# A two-part grip on an Lrp/AsnC family regulator

The target is an Lrp/AsnC family transcriptional regulator from Tabrizicola, and the sequence used may be one domain of it. The binder is an 89-residue minibinder that covers two neighboring features of the target: a helix, and the strand that follows it. Its own first helix and last strand do the covering. Every structure and every outcome here comes from a prediction model; nothing has been measured in an assay.

Target sequence: MQIDDTDRRILRHWLAEPGLERSALAERAGVTPATLWRRLDRLRAGGVIQRERAVIDWRALGYAVEVSLRFALDKTNPRAFDEFIAAAREVPEVTSIETFLGRVDMRLTVIARDMGHWTGIYRDRILTLPHIAEVEALMLVSTIKETGGLPL

Starting binder sequence: VKLSLDDALELMTELYELAKELKAAGASKAEIFARLARHAEEFVEENGEDDDDDDDDDGRLTEMPDGSFVFAYRLSGNDRNQRIRLARF

In silico complex, binder last:
Amino acid sequence: MQIDDTDRRILRHWLAEPGLERSALAERAGVTPATLWRRLDRLRAGGVIQRERAVIDWRALGYAVEVSLRFALDKTNPRAFDEFIAAAREVPEVTSIETFLGRVDMRLTVIARDMGHWTGIYRDRILTLPHIAEVEALMLVSTIKETGGLPL
Amino acid sequence: VKLSLDDALELMTELYELAKELKAAGASKAEIFARLARHAEEFVEENGEDDDDDDDDDGRLTEMPDGSFVFAYRLSGNDRNQRIRLARF
Repeated sequence: MQIDDTDRRILRHWLAEPGLERSALAERAGVTPATLWRRLDRLRAGGVIQRERAVIDWRALGYAVEVSLRFALDKTNPRAFDEFIAAAREVPEVTSIETFLGRVDMRLTVIARDMGHWTGIYRDRILTLPHIAEVEALMLVSTIKETGGLPL
Repeated sequence: VKLSLDDALELMTELYELAKELKAAGASKAEIFARLARHAEEFVEENGEDDDDDDDDDGRLTEMPDGSFVFAYRLSGNDRNQRIRLARF
């Protein structure tokens, strides 16, 4: 599916102001409402627009600590990845699990209320995961840029 | 350097909290590094165990090319390498 300059303008303005009514979005993008509707429908049908979701600030829910964990696994057991993943899925504070090809084998994202909660999770739930060879705990001091826009 | 798990978690907490405090106070990244590095050095002097490698950079905070700060250590009781990394200043 080909994306033209008109599609890019529509997406740019929509991502910048997601709550705009359709007529306002059309005005921002310099198209008629009919053109806007047709273009959005095509973008959805073609899979360019996949879904809309709310993004919730973890801090407003009381989660002040976010940690990115990077693991190298001991792969002498051929089931190391499967066993690690199964165990990691049981940790409620783990919000994502990712696999890689390279020096890092696995990445987990963990949220916690505070550092005491985090260190408890780390001790009791993370360091007990099977087949760990190396761990790096990346402590995020602040967020510089969050992706809500695309280079359009 | 070797640290017990309790000491490693304490250091992680102290470095993180100090970094956040200094950033909120408007300290420059260089000031933050200097303060964290001194804190880690003092912590290792009080709590760390030397390993066999005297010229190893382990046991001190290092600034990486990507601008993050890293403290590498080994847990007492096993030989697993661990790293605390602080980023996004």

On the target, the helix offers W118, T119, Y122 and R123, and the strand runs from A133 to V141, with E134 and E136 as its acidic residues. The binder's helix 1 lays L5, L9, M12 and Y16 over the target helix and nearby residues. Its strand, from about residue 78 to the chain end, pairs backbone to backbone with the target strand.

## Helix 1 over W118 and Y122

The first candidate combines three swaps, M12V/K20I/Q82I, and it ranks far below the starting design, which stays the best design so far. In that design M12 packs on the target's W118, Y122 and M139, Q82 hydrogen-bonds to Y122, and K20 only grazes A64 and V141. The model cannot place the new side chains reliably, so their contacts are unknown. Valine is shorter than methionine and may fill less of the space at 12, but the swaps are not separated here.

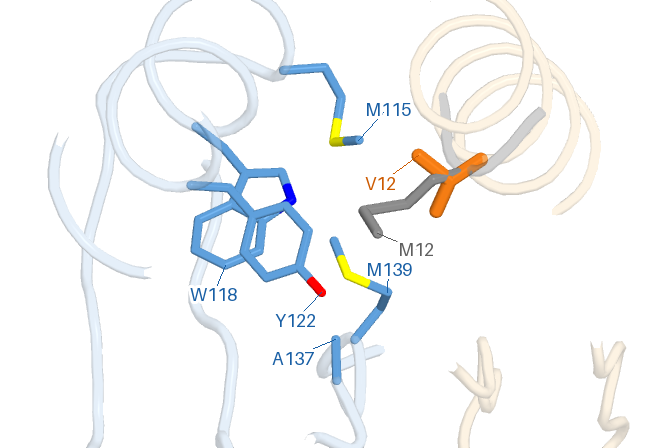
M12V in close-up, with the old side chain in gray, the new one in orange and target residues M115, W118, Y122, A137 and M139 in blue. Only one of the repeated predictions is pictured each time, with dashes for its possible hydrogen bonds; the text counts only contacts that most of the models share.

The next candidate carries M12A alone, and its predicted affinity falls by a large margin, so the swap is dropped. The contacts with W118, Y122 and M139 all vanish, leaving A12 to brush M115. Alanine is probably just too small to reach what methionine covers.

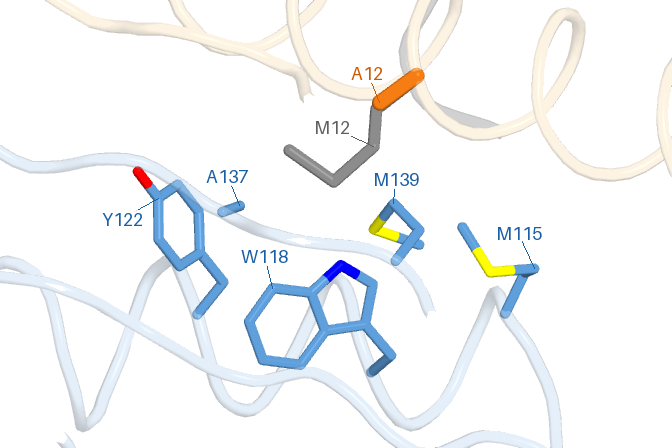
M12A in close-up, with target residues M115, W118, Y122, A137 and M139.

## The binder strand beside E136

A19E/R85E/L86F comes next, and the modelled interaction gets far weaker; the starting design still leads. R85 sits mid-strand, where it forms a salt bridge with the target's E136, packs on E136 and L138, and pairs through its backbone with A137 and M139. L86 packs on V141, which A19 merely grazes. No trustworthy placement emerges for the variant. A glutamate at 85 would bring negative charge toward E136, a likely source of repulsion, though the other two swaps may contribute.

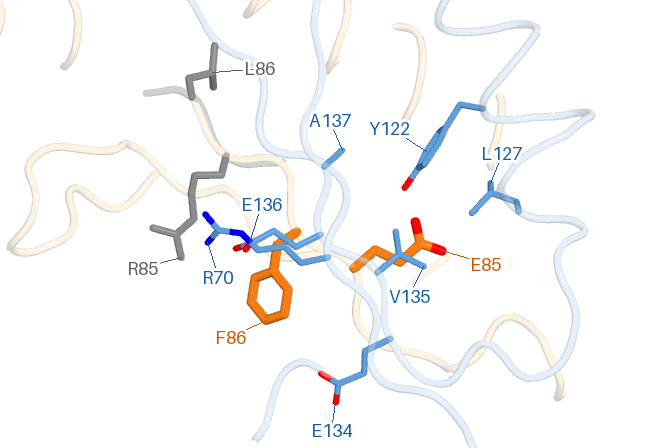
R85E and L86F, with the variant laid onto the earlier design's pose and target residues R70, Y122, L127, E134, V135, E136 and A137 shown.

With L5M/L9N/R80Q, the candidate ranks far lower and is set aside. M5 keeps L5's packing on R123 and L127, and Q80 keeps R80's packing on I132. At 9, however, leucine packs on T119, Y122 and R123, while asparagine holds only T119. Elsewhere, L86 gains M139 and R88 loses its backbone pairing with S142. The smaller, polar side chain at 9 is a plausible weak point, but not an isolated one.

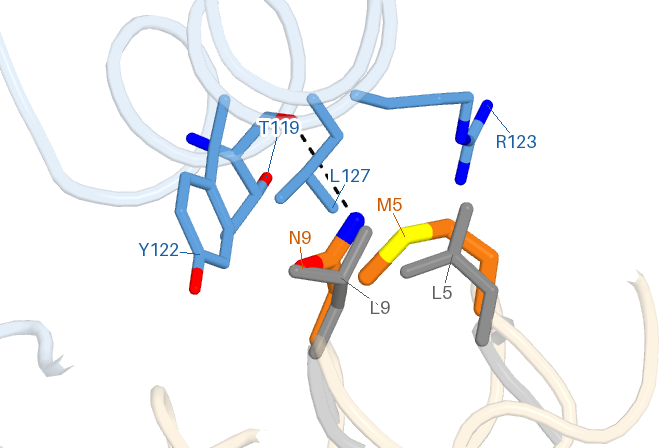
L9N and L5M in close-up, with target residues T119, Y122, R123 and L127.

R85Q, tested alone, is predicted to diminish binding, though less drastically, and the starting design remains in front. Q85 hydrogen-bonds to Y122 but gives up the salt bridge, the packing and the backbone pairing that R85 had. The pose shifts too: M12 loses Y122, R80 loses I132 and Q82 loses its bond to Y122, while K23 gains V141 and L86 gains packing on E136 and pairing with A137. Neutral glutamine cannot answer the charge on E136, which may be part of the cost.

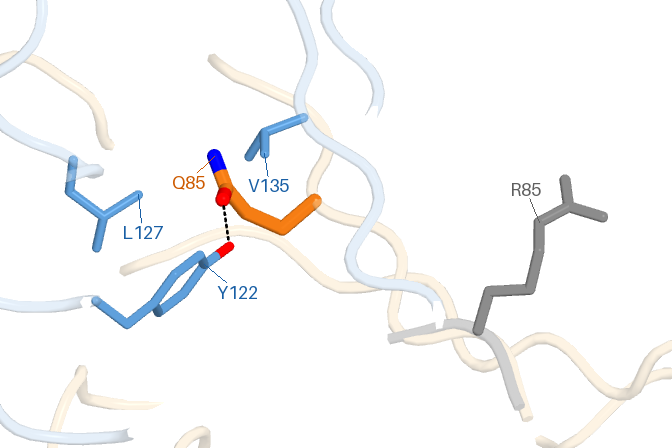
R85Q, with the old binder laid onto the new pose and target residues Y122, L127 and V135 shown.

The candidate with Q82W/R85K/R88Y also ranks lower, and none of its swaps is kept. W82 trades the hydrogen bond to Y122 for packing on L127 and V135. K85 retains R85's packing and backbone pairing, but the salt bridge with E136 is gone. Near the chain end, R88 packs on L140, S142 and I144 and bonds to S142 through its backbone; Y88 only grazes S142. R80 also loses I132. The lost contacts fit the result without showing which swap matters most.

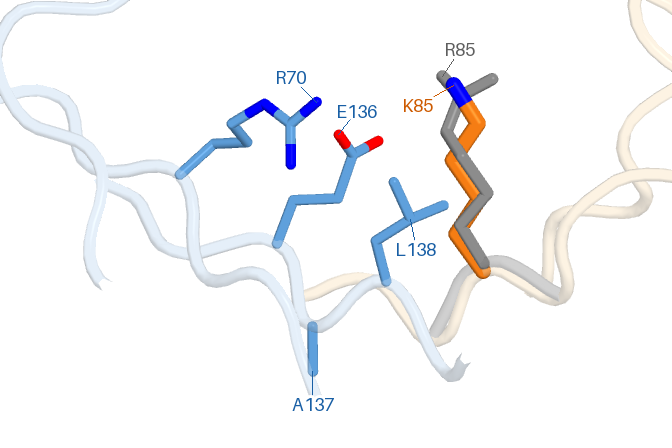
R85K in close-up, with target residues R70, E136, A137 and L138.

For L9Q/R83V/R85F, predicted affinity drops sharply, and the best design so far is unchanged. R83 is a strand neighbor of R85 that packs on E136 and pairs through its backbone with V135 and A137. The model finds no dependable arrangement for the three new residues. Valine and phenylalanine remove two positive charges from the neighborhood of E136, which could well hurt.

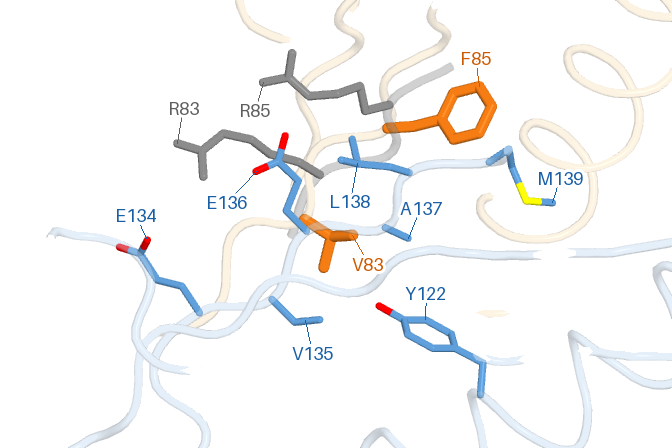
R85F and R83V in close-up, with target residues Y122, E134, V135, E136, A137, L138 and M139.

L9D/R83Q/R85H changes the same three positions, and it too ranks far lower and goes no further. Again the new contacts cannot be read with confidence. Aspartate is charged where leucine had packed on Y122, a probable mismatch, but the strand swaps could be equally responsible.

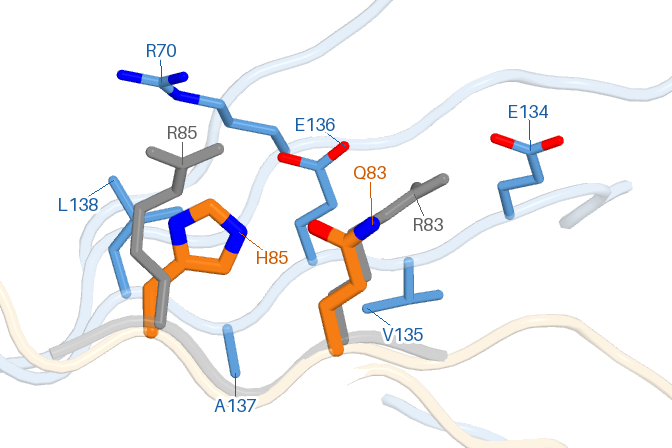
R85H and R83Q in close-up, with target residues R70, E134, V135, E136, A137 and L138.

## Helix 1 at M139

M12I is a single swap on the starting design, and it makes the modelled interaction weaker, though not as severely as alanine does. I12 still packs on M139 but loses W118 and Y122. L86 gains M139, while R80 loses I132. Isoleucine is greasy like methionine but shorter, which may explain why it keeps only part of the contact.

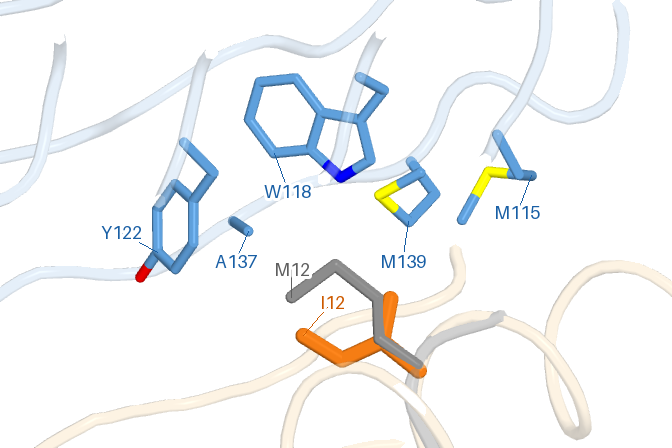
M12I in close-up, with target residues M115, W118, Y122, A137 and M139.

## The two ends of the strand

N78R, at the start of the binder's strand, ranks far higher and becomes the best design so far. N78 has no steady contact with the target, and R78 does little more than touch L127. R80 gains A133, while Q82 loses its hydrogen bond to Y122. These small changes do not explain so large a predicted gain.

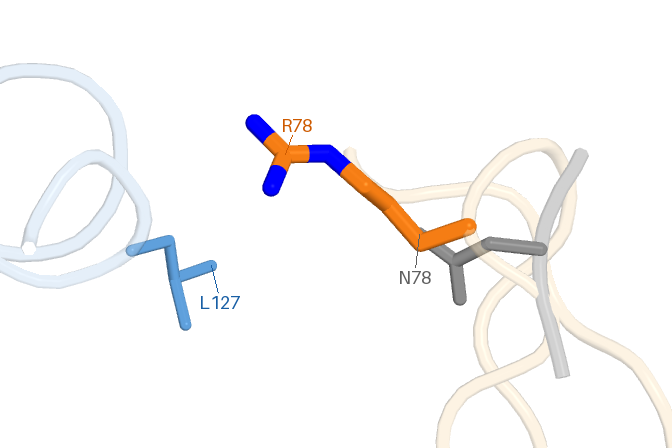
N78R in close-up, with target residue L127.

A87F, now built on the N78R design, is at the other end of the strand, and it is predicted to diminish binding greatly; A87 stays. Alanine's backbone pairs with M139 and V141. F87 packs on V141 instead, and both backbone bonds disappear. R80 also loses A133, R83 loses its packing on E136, and R85 no longer lies near R70. Phenylalanine's bulk probably disturbs the close pairing here.

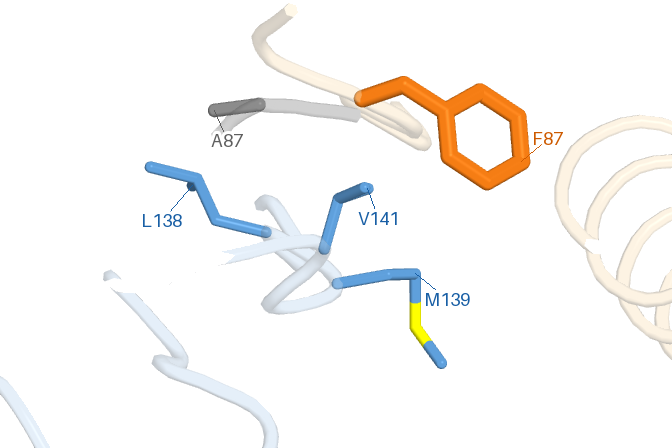
A87F in close-up, with target residues L138, M139 and V141.

## The strand beside E134

L5V/Y16R/N81D ranks lower than the N78R design, which is retained. V5 and R16 keep the packing of the residues they replace, on R123 and L127 and on M115 and M139. N81 had only grazed A133, E134 and V135; D81 packs on E134 and pairs with V135. Other contacts appear as well: L75 on L127, Q82 with Y122, and an R83 salt bridge with E136. Against these gains, D81 sets negative charge beside E134, and that repulsion is a reasonable suspect.

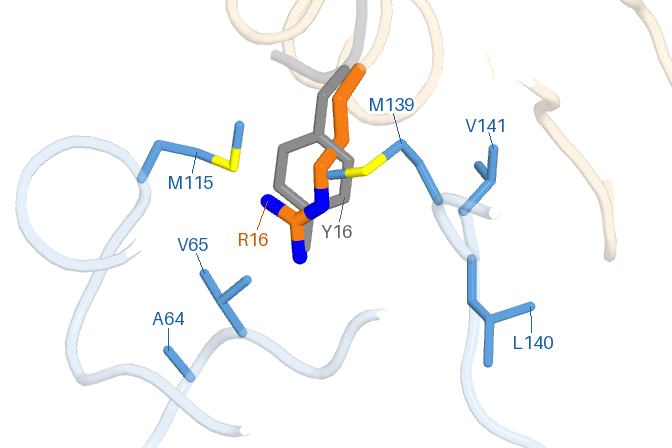
Y16R in close-up, with target residues A64, V65, M115, M139, L140 and V141.

D79P/R80M/N81R replaces three consecutive strand residues, and the candidate ranks higher, becoming the best design so far. D79 had no steady contact; P79 packs on E134 and pairs through its backbone with V135. M80 packs on V135 rather than on I132 and A133. R81 forms salt bridges with E134 and E136, packs on E136, and pairs with V135 and A137. As the pose shifts, R83's salt bridge moves from E134 to E136, and it gains L138 and pairing with M139 but loses pairing with V135. L5 loses L127. R81's positive charge suits the two glutamates, though the gain belongs to the trio.

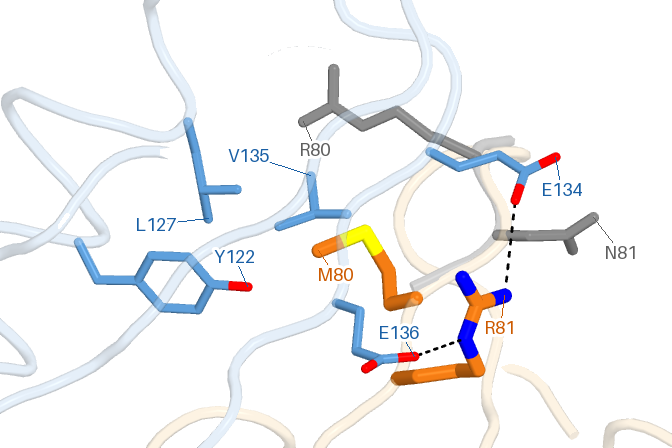
N81R and R80M, with the old binder laid onto the new pose and target residues Y122, L127, E134, V135 and E136 shown.

## Helix and strand together

A19R/K23Y/R78K starts from that design, and predicted affinity falls steeply, so it is not carried forward. R19 now packs on V141, but Y23 loses the V141 contact that K23 had, and K78 loses R78's packing on I132. Y16 gains V65. On the strand, R83 loses its pairing with M139, and R85 loses packing on L140 and pairing with V141. Lysine preserves the charge at 78, so charge there does not seem to be enough by itself to save the candidate.

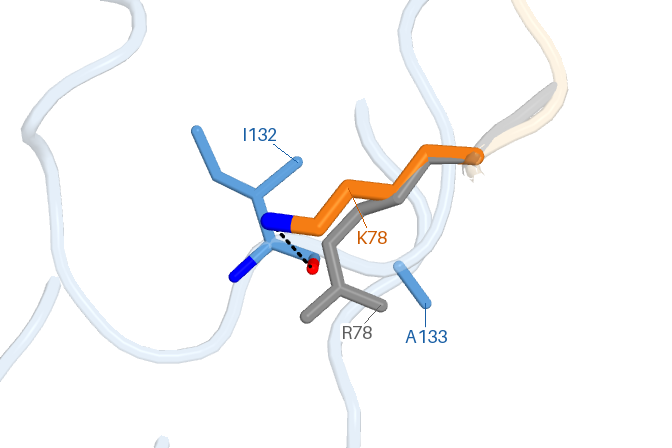
R78K in close-up, with target residues I132 and A133.

D6S/P79D/L86V makes the modelled interaction far weaker, and the best design so far holds its place. S6 loses D6's salt bridge with R123, D79 loses the contacts with E134 and V135, and V86 barely reaches V141. In the shifted pose, M80 loses V135, and R81 loses packing on E136 and pairing with A137. L5 regains L127, Y16 gains V65, and R78's side chain hydrogen-bonds to the backbone of L127. Uncharged serine cannot replace the salt bridge, one likely cost among several.

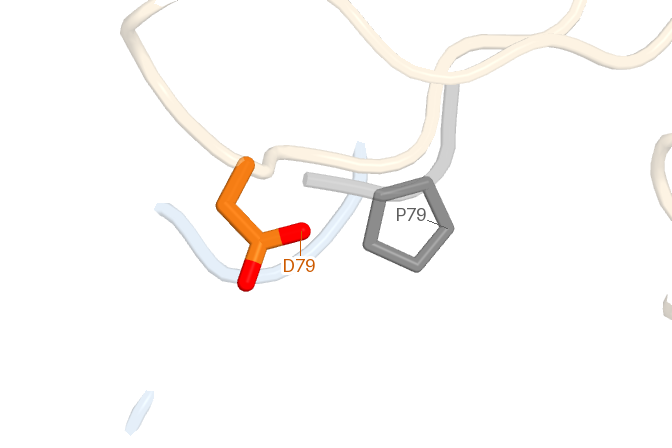
P79D, with the old binder laid onto the new pose and no target residue close enough to be drawn.

E17R/A24L/R78I leaves the predicted ranking about where it was, and the swaps are not adopted. E17 packs on M115, whereas R17 only skims M115 and G116. L24 picks up T143, and I78 keeps the packing on I132. Isoleucine's greasy side chain can apparently stand in for arginine in that contact.

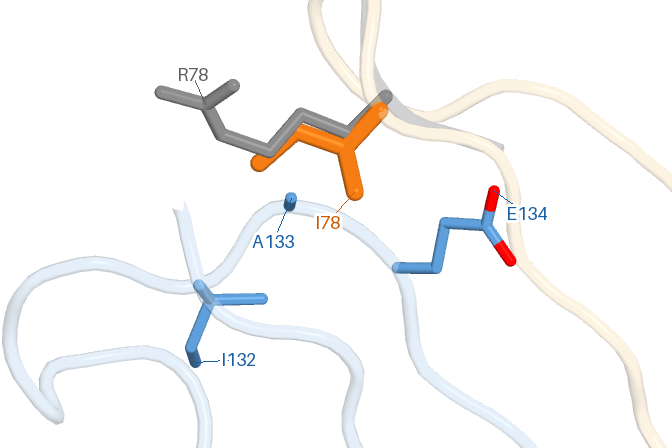
R78I in close-up, with target residues I132, A133 and E134.

## The assembled interface

The overall best is the design carrying N78R/D79P/R80M/N81R. It ranks far above the start, and its interface is predicted with confidence.

Final binder sequence: VKLSLDDALELMTELYELAKELKAAGASKAEIFARLARHAEEFVEENGEDDDDDDDDDGRLTEMPDGSFVFAYRLSGRPMRQRIRLARF

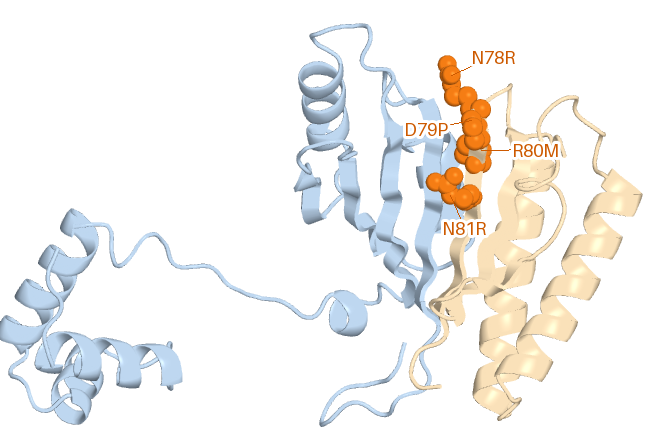
The whole final complex, with the target in pale blue, the binder in pale orange and the side chains that differ from the start as orange spheres.

## What this target wants from a binder

On the helix side, the predictions favor a long, greasy side chain at 12 to cover W118, Y122 and M139: alanine and isoleucine each lose ground alone. Leucine at 9 looks valuable against T119, Y122 and R123, since every candidate with a polar replacement ranks far lower, though always alongside other swaps. An acid at 6 suits R123, with the same caution.

On the strand side, the predictions favor backbone pairing along 133–141 and positive charge facing E134 and E136. Arginine at 81 and 83 fills that role in the final design, and the one acid tried at 81 came in a weaker candidate. R85 is best left alone: glutamine fails by itself, and all other replacements sit in losing combinations. Arginine at 78 brings a large predicted gain that its contacts do not explain, and isoleucine may serve there too. Proline at 79 and methionine at 80 belong to a successful trio, so their separate worth is unknown.

What to avoid, by these predictions, is a shortened side chain at 12, a bulky one at 87 where the strands pair closely, and, more tentatively, acids facing E134 and E136.